# Refining a minibinder against a PTS EIIB domain

The target is a PTS EIIB type-2 domain-containing protein from the Terrabacteria group, and the sequence used here may be just one domain of it.

Target sequence: MAAKVVVACGHGIATSHMVAQKVTKLLAAEGVEANVVAVDMDSLAEQLKDADAYIPVVKTEEELDVPTFNGVAFVTGMGQDEELKRLIEAIRDK

The binding site spans target residues C9 to K25, which run from a loop into a helix, a loop at V57 to K59, and a largely nonpolar stretch from V72 to Q80. The binder has 85 residues and three helices.

Starting design: SMRTRGRLTAIALRMKRLAIRGEVALRRLAAARRAGDGRGAARHQRESDDLVDRNDPLADRFKAVAEADPEDLTPFIRDLVYRLF

Computed backbone of the complex, before any changes:
């Protein structure tokens, strides 16, 4: 079963969707299949229960059990390659 | 620099405008799917895909502008993204 990657942002769902589409394409280019889903903040806690990775574009104050990755990098491209490598290591090793 | 920060803000606002249009397209897509409107769903999906594609060159420009400045703009960029997105 493909890994589940949850993306969330603070201001609606469209940014999360754009990041999810980008991450899906980047993973596919590296031969990695994943179910990358954009979720709203109301459903985040429920969606994280079975997530293999989380990519917030919102400031996260909680310490989470799920591996968490920098959504700002995927929005801006700054440090994106490095963050993608970390994400791949986290979901491929499962 | 203040000049670089202004440029990054302007690009981010353009990206936010695309995100707002994307939000509308995604809501319309969901509504079309609930209604069984296959033609409408296909149209809204294409609009959503186009808006994602149009975002890519803005992100590229954002990165290029940020990287040209020797200042460590990481805290500024993080705060900007959190404020807008």
């Amino acid at each position: 079963m493909a890994a589940k990657v949850v993306v969330a942002c603070g201001h609606g769902i469209a940014t999360s969707h754009m990041v999810a589409q980008k991450v899906t394409k980047l993973l596919a280019a590296e031969g990695v299949e994943a179910n990358v889903v954009a979720v709203d903040m109301d459903s985040l806690a429920e969606q994280l229960k079975d997530a293999d990775a989380y990519i917030p574009v919102v400031k996260t104050e909680e310490e989470l059990d799920v591996p968490t990755f920098n959504g700002v990098a995927f929005v801006t491209g700054m440090g994106q390659d490095e963050e993608l490598k970390r994400l791949i290591e986290a979901i491929r090793d499962k | 620099s203040m000049r670089t920060r202004g440029r990054l803000t302007a690009i981010a606002l353009r990206m936010k405008r695309l995100a707002i249009r994307g939000e509308v397209a995604l809501r319309r897509l969901a509504a079309a799917r609930r209604a069984g409107d296959g033609r409408g769903a296909a149209r809204h999906q294409r609009e959503s895909d186009d808006l994602v594609d149009r975002n890519d060159p803005l992100a590229d420009r954002f990165k290029a502008v940020a990287e040209a400045d020797p200042e460590d703009l990481t805290p500024f960029i993080r705060d900007l993204v959190y404020r807008l997105f």

All structures and binding outcomes described here come from computation, not from experiments.

## Step 1. V81N

Binder V81, in helix 3, packs against target V72. Replacing it with asparagine is predicted to be severely damaging, and valine stays. The mutant cannot be placed reliably on the target, so its contacts are unknown. A polar amide is probably a poor partner for this nonpolar patch.

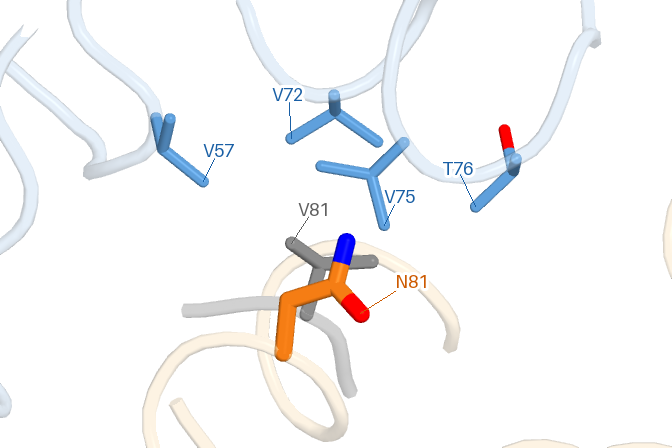
V81N beside target V57, V72, V75 and T76, with the old side chain in gray, the new one in orange and target residues in blue. Dashes in these pictures mark polar contacts in a single prediction; a bond that most other predictions lack is treated as absent in the text.

## Step 2. T9I and N55L

Binder T9, in helix 1, has no lasting target contact, while N55, in helix 2, rests on target M18. Together the mutations leave predicted binding unchanged, and neither is kept. I9 remains off the interface and L55 still meets M18. Elsewhere, binder E23 loses its packing on target G12 and its hydrogen bond to the I13 backbone.

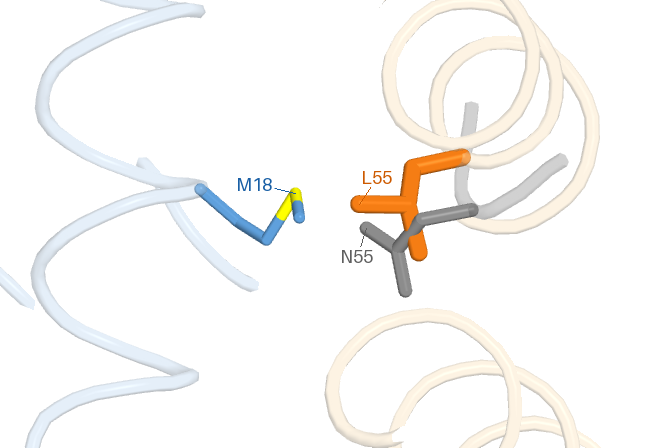
N55L next to target M18.

## Step 3. A59Q

Binder A59, in helix 2, only grazes target K22, V75 and T76. With glutamine here, the design scores above the start and becomes the best design so far.

Q59 hydrogen bonds to target K22 and the backbone of F74 and V75, and packs on T76. The longer side chain probably helps by reaching polar groups that alanine cannot pair with. Binder D56 also gains a salt bridge to target K22, and binder A19 and F62 gain packing on target A14 and M78 respectively, although binder M15 and E23 lose contacts.

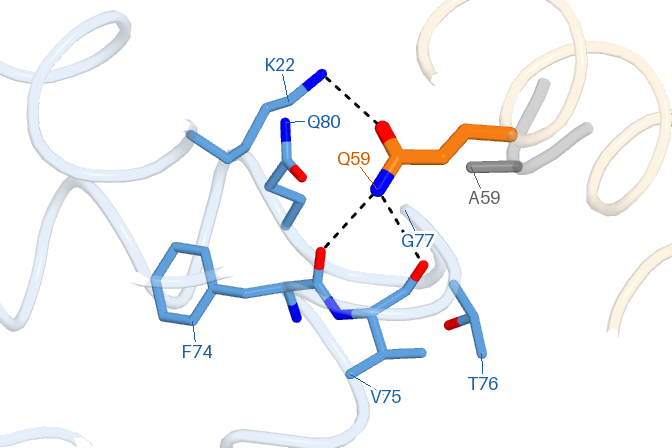
A59Q among target K22, F74, V75, T76, G77 and Q80.

## Step 4. R3Y

Binder R3 sits early in helix 1 and has no regular partner on the target. Tyrosine is predicted to be tolerated, but is not carried forward. It also makes no lasting contact, which likely explains the lack of effect.

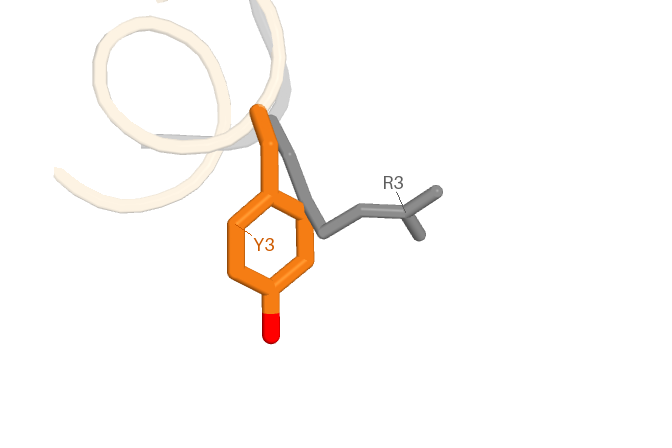
R3Y, with no target residue near enough to draw.

## Step 5. I20L and R83T

Binder I20, in helix 1, brushes target A14, and R83, in helix 3, hydrogen bonds through its backbone to target H11. The double mutant scores about level with the best design so far and is set aside. Both contacts persist, plausibly because leucine resembles isoleucine and a backbone bond need not depend on the side chain.

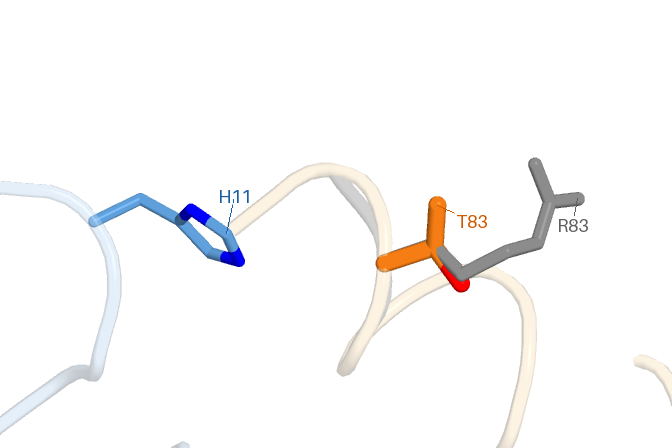
R83T beside target H11.

## Step 6. T9I and N55L

This pair is now made in the design carrying Q59. Binder T9 still lacks a stable contact, and N55 only skims target M18. Predicted binding improves, and both mutations join the best design so far.

L55 packs on target M18, while I9 stays out of contact. Binder L26 gains packing on target Q21, and binder Q59 a hydrogen bond to target Q80. Leucine against methionine is a plausible source of the gain, though the two mutations are not separated. Comparison with step 2 suggests that their value depends on the surrounding sequence.

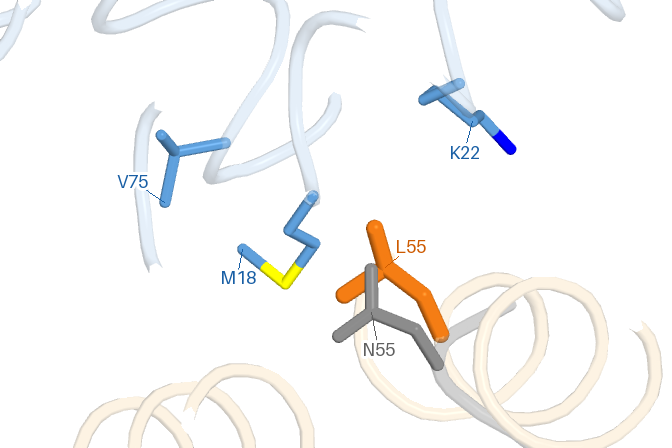
N55L with target M18, K22 and V75.

## Step 7. F85L

F85, the binder's last residue, lies against target T15 and V75. Leucine makes little difference to predicted binding, so phenylalanine stays. L85 packs on T15 and forms a backbone hydrogen bond to it, but leaves V75. Binder L18 gains contact with target M18, while binder L26 and V81 lose target Q21 and V75 respectively. These changes may roughly cancel.

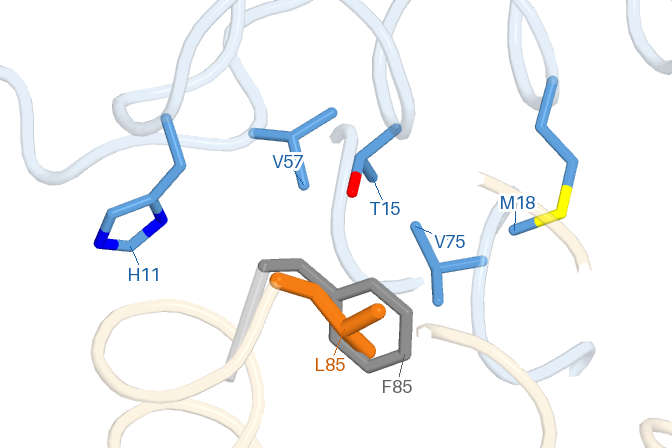
F85L among target H11, T15, M18, V57 and V75.

## Step 8. E23R

In helix 1, binder E23 packs against target I13 and A14. Reversing its charge is predicted to be tolerated, with no gain to keep. R23 touches the same residues, suggesting that this contact relies more on the side chain's carbon atoms than on its charge.

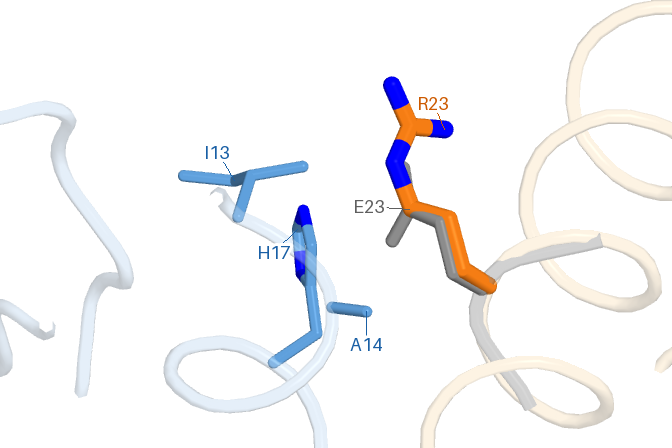
E23R near target I13, A14 and H17.

## Step 9. A19Y

Binder A19, also in helix 1, sits against target A14 and M18. The tyrosine mutant scores far below the best design so far and is dropped.

Y19 packs on target T15, M18 and V75 and hydrogen bonds to the V75 backbone. However, binder E23 loses target I13, binder L55 loses M18, and binder Q59 loses its bond to Q80. The large ring probably crowds a close-fitting spot, making its own contacts at its neighbors' expense.

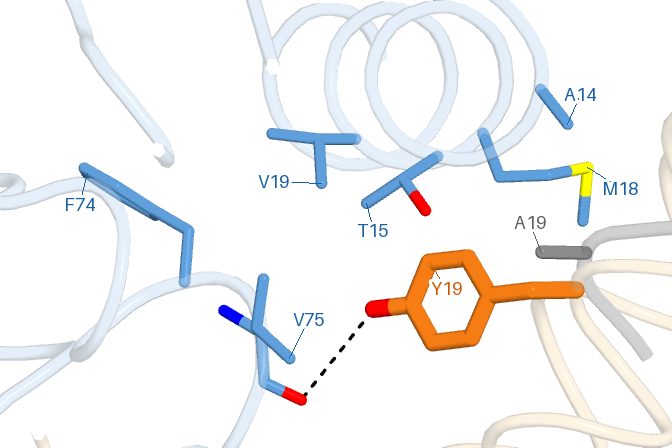
A19Y among target A14, T15, M18, V19, F74 and V75.

## Step 10. Q59N

Binder Q59 hydrogen bonds to target K22, Q80 and the backbone of F74 and V75, and packs on T76 and G77. Shortening it to asparagine leaves predicted binding about the same, and glutamine is retained. N59 keeps that packing and bonds to target K22 and the backbone of V75 and T76, although binder D56 loses its bridge to K22. Either amide appears able to serve here.

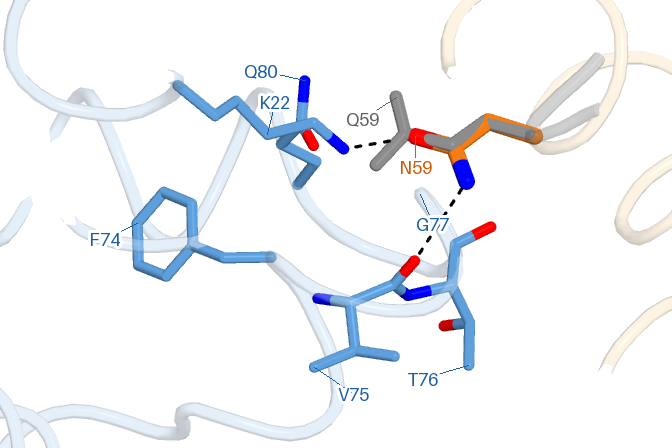
Q59N with target K22, F74, V75, T76, G77 and Q80.

## Step 11. R39A and L55N

In helix 2, binder R39 has no persistent target contact, while L55 packs on target M18. Predicted binding is reduced by this pair, which is discarded.

A39 makes no stable contact either, and N55 hardly reaches M18. The contacts with target Q21 and Q80 gained in step 6 disappear even though binder I9 remains. This supports a role for L55, but an effect of R39A cannot be excluded.

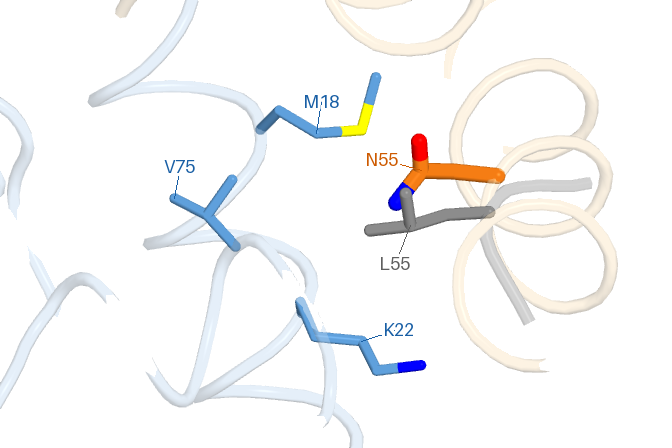
L55N beside target M18, K22 and V75.

## Step 12. A19N and L55Q

Binder A19 contacts target A14 and M18, and binder L55 also meets M18. The combination is predicted to be tolerated and is not adopted.

N19 keeps target A14 and hydrogen bonds to T15, while Q55 still packs on M18. Binder E23 gains bonds to the backbone of target I13 and A14, but binder L26 and S48 lose hold of target Q21. Glutamine may be long enough to stand in for leucine, though the mutations could also offset each other.

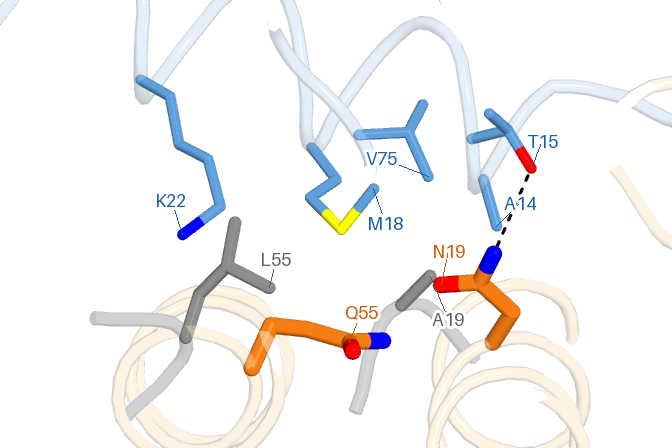
A19N and L55Q with target A14, T15, M18, K22 and V75.

## Step 13. K16A

Binder K16, in helix 1, makes only glancing contact with target T15. Alanine here sharply reduces predicted binding, so lysine stays. A16 has no lasting contact, binder A19 loses target A14, and binder Q59 loses its bond to target Q80. The lysine's own contacts do not explain so large an effect.

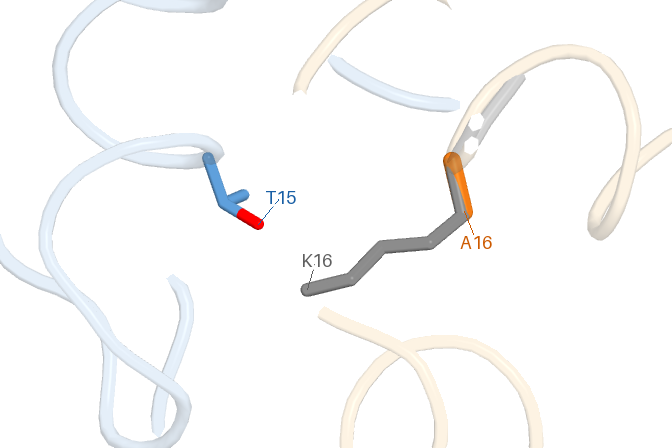
K16A near target T15.

## Step 14. M15R and R78E

Binder M15, in helix 1, lightly touches target M18, V75 and T76, and binder R78, in helix 3, brushes target V72. The pair is predicted to be strongly damaging and is rejected.

R15 grazes target T15 and V75, and E78 still brushes V72. Binder A19 loses target A14 and M18, and binder L26 loses target Q21. A charge near the nonpolar patch may displace helix 1, but either mutation could be responsible.

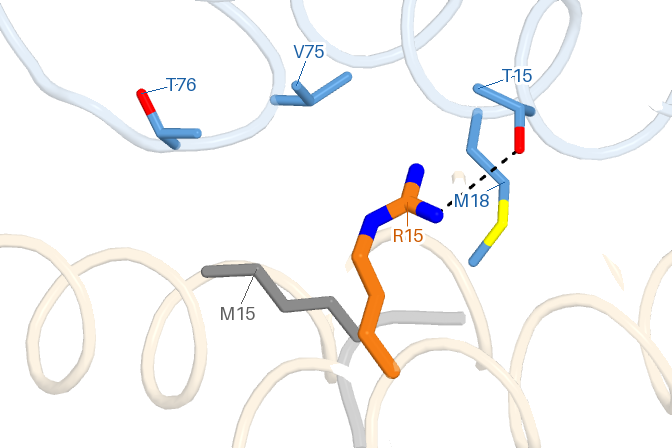
M15R with target T15, M18, V75 and T76.

## Step 15. S48V and F85L

Binder S48, in helix 2, hydrogen bonds to target Q21, and binder F85 packs on target T15 and V75. This mutant scores below the best design so far and is not kept.

V48 packs on Q21 without the hydrogen bond, L85 makes a backbone bond to T15, and binder L55 loses target M18. Since F85L alone is neutral in step 7, S48V is the likelier cause, by itself or in combination.

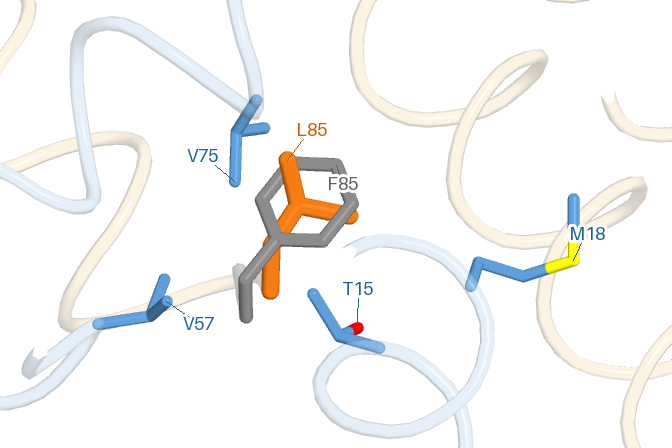
F85L beside target T15, M18, V57 and V75.

## Step 16. E23D and E67D

Binder E23 lies against target I13 and A14, while binder E67, in helix 2, just reaches target M78. With both acids shortened, predicted binding is essentially unchanged, and the glutamates stay. D23 keeps A14 and trades I13 for a hydrogen bond to target H17, perhaps an even exchange. D67 remains at the fringe of M78.

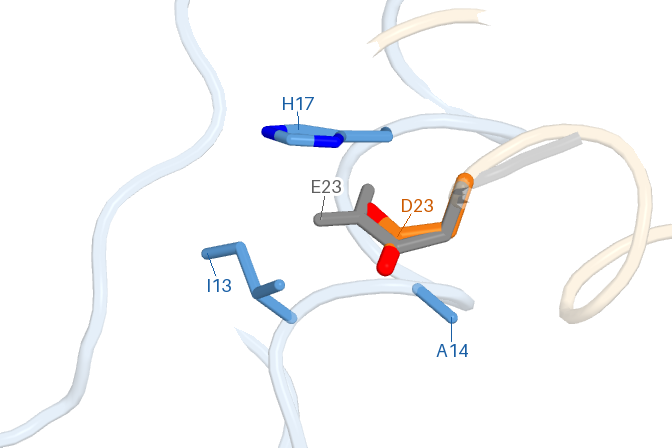
E23D with target I13, A14 and H17.

## Step 17. S48V and L55S

Binder S48 bonds to target Q21, and binder L55 rests on target M18. Mutating both greatly reduces predicted binding, and neither change is kept.

V48 again packs on Q21, while S55 hydrogen bonds to target K22 and leaves M18. Binder A19 also loses target A14. The drop exceeds that in step 15, suggesting that serine is too small to replace leucine's packing, although L55S is not tested alone.

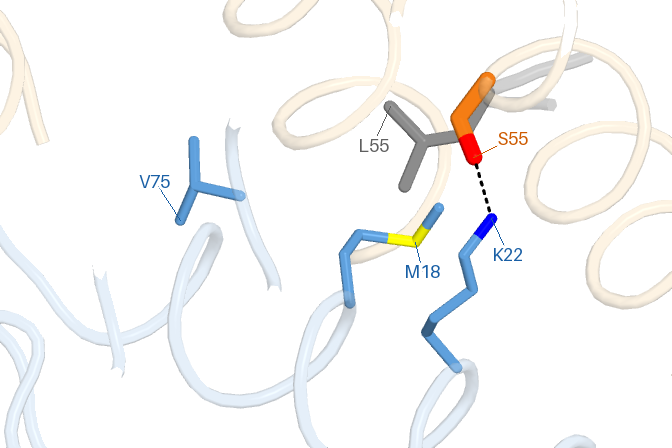
L55S near target M18, K22 and V75.

## The resulting design

The best design overall comes from step 6 and carries T9I, N55L and A59Q. Its predicted binding is far better than that of the start, and its interface is modelled with confidence.

Final sequence: SMRTRGRLIAIALRMKRLAIRGEVALRRLAAARRAGDGRGAARHQRESDDLVDRLDPLQDRFKAVAEADPEDLTPFIRDLVYRLF

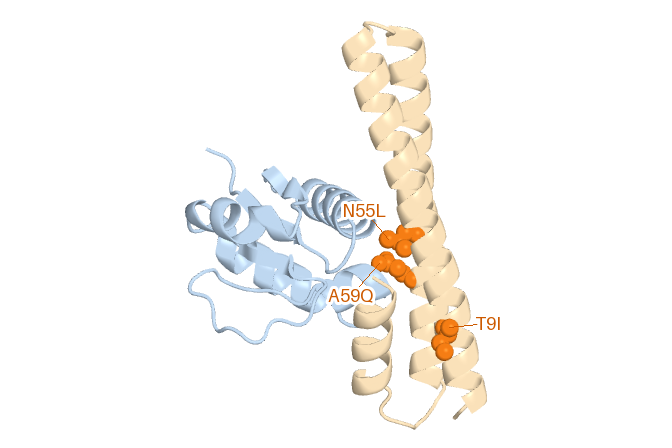
The final complex, with the target in pale blue, the binder in pale orange and the side chains that differ from the start as orange spheres.

## What this target wants from a binder

Helix 2 carries much of the interface. The predictions favor an amide at binder position 59, to bond with target K22 and the backbone around V75. At 55 they favor a side chain that packs on target M18, namely leucine or possibly glutamine, and at 48 a serine bonded to target Q21.

Binder D53 and D56 pair with target lysines, binder F62, K63 and A66 cover target T76 to M78, and binder Y82 lies on target V57 to K59 and V72, though none of these is varied. Elsewhere in the binder, the predictions favor nonpolar V81, a small residue at 19 and lysine at 16. Positions 3, 20, 23, 67, 83 and 85 have some latitude.

The predictions argue against a bulky ring at 19, asparagine at 81 and trimming K16, however slight its contact looks. With less certainty, because the evidence comes from paired mutations, they also disfavor short polar residues at 55, valine at 48, and M15R together with R78E.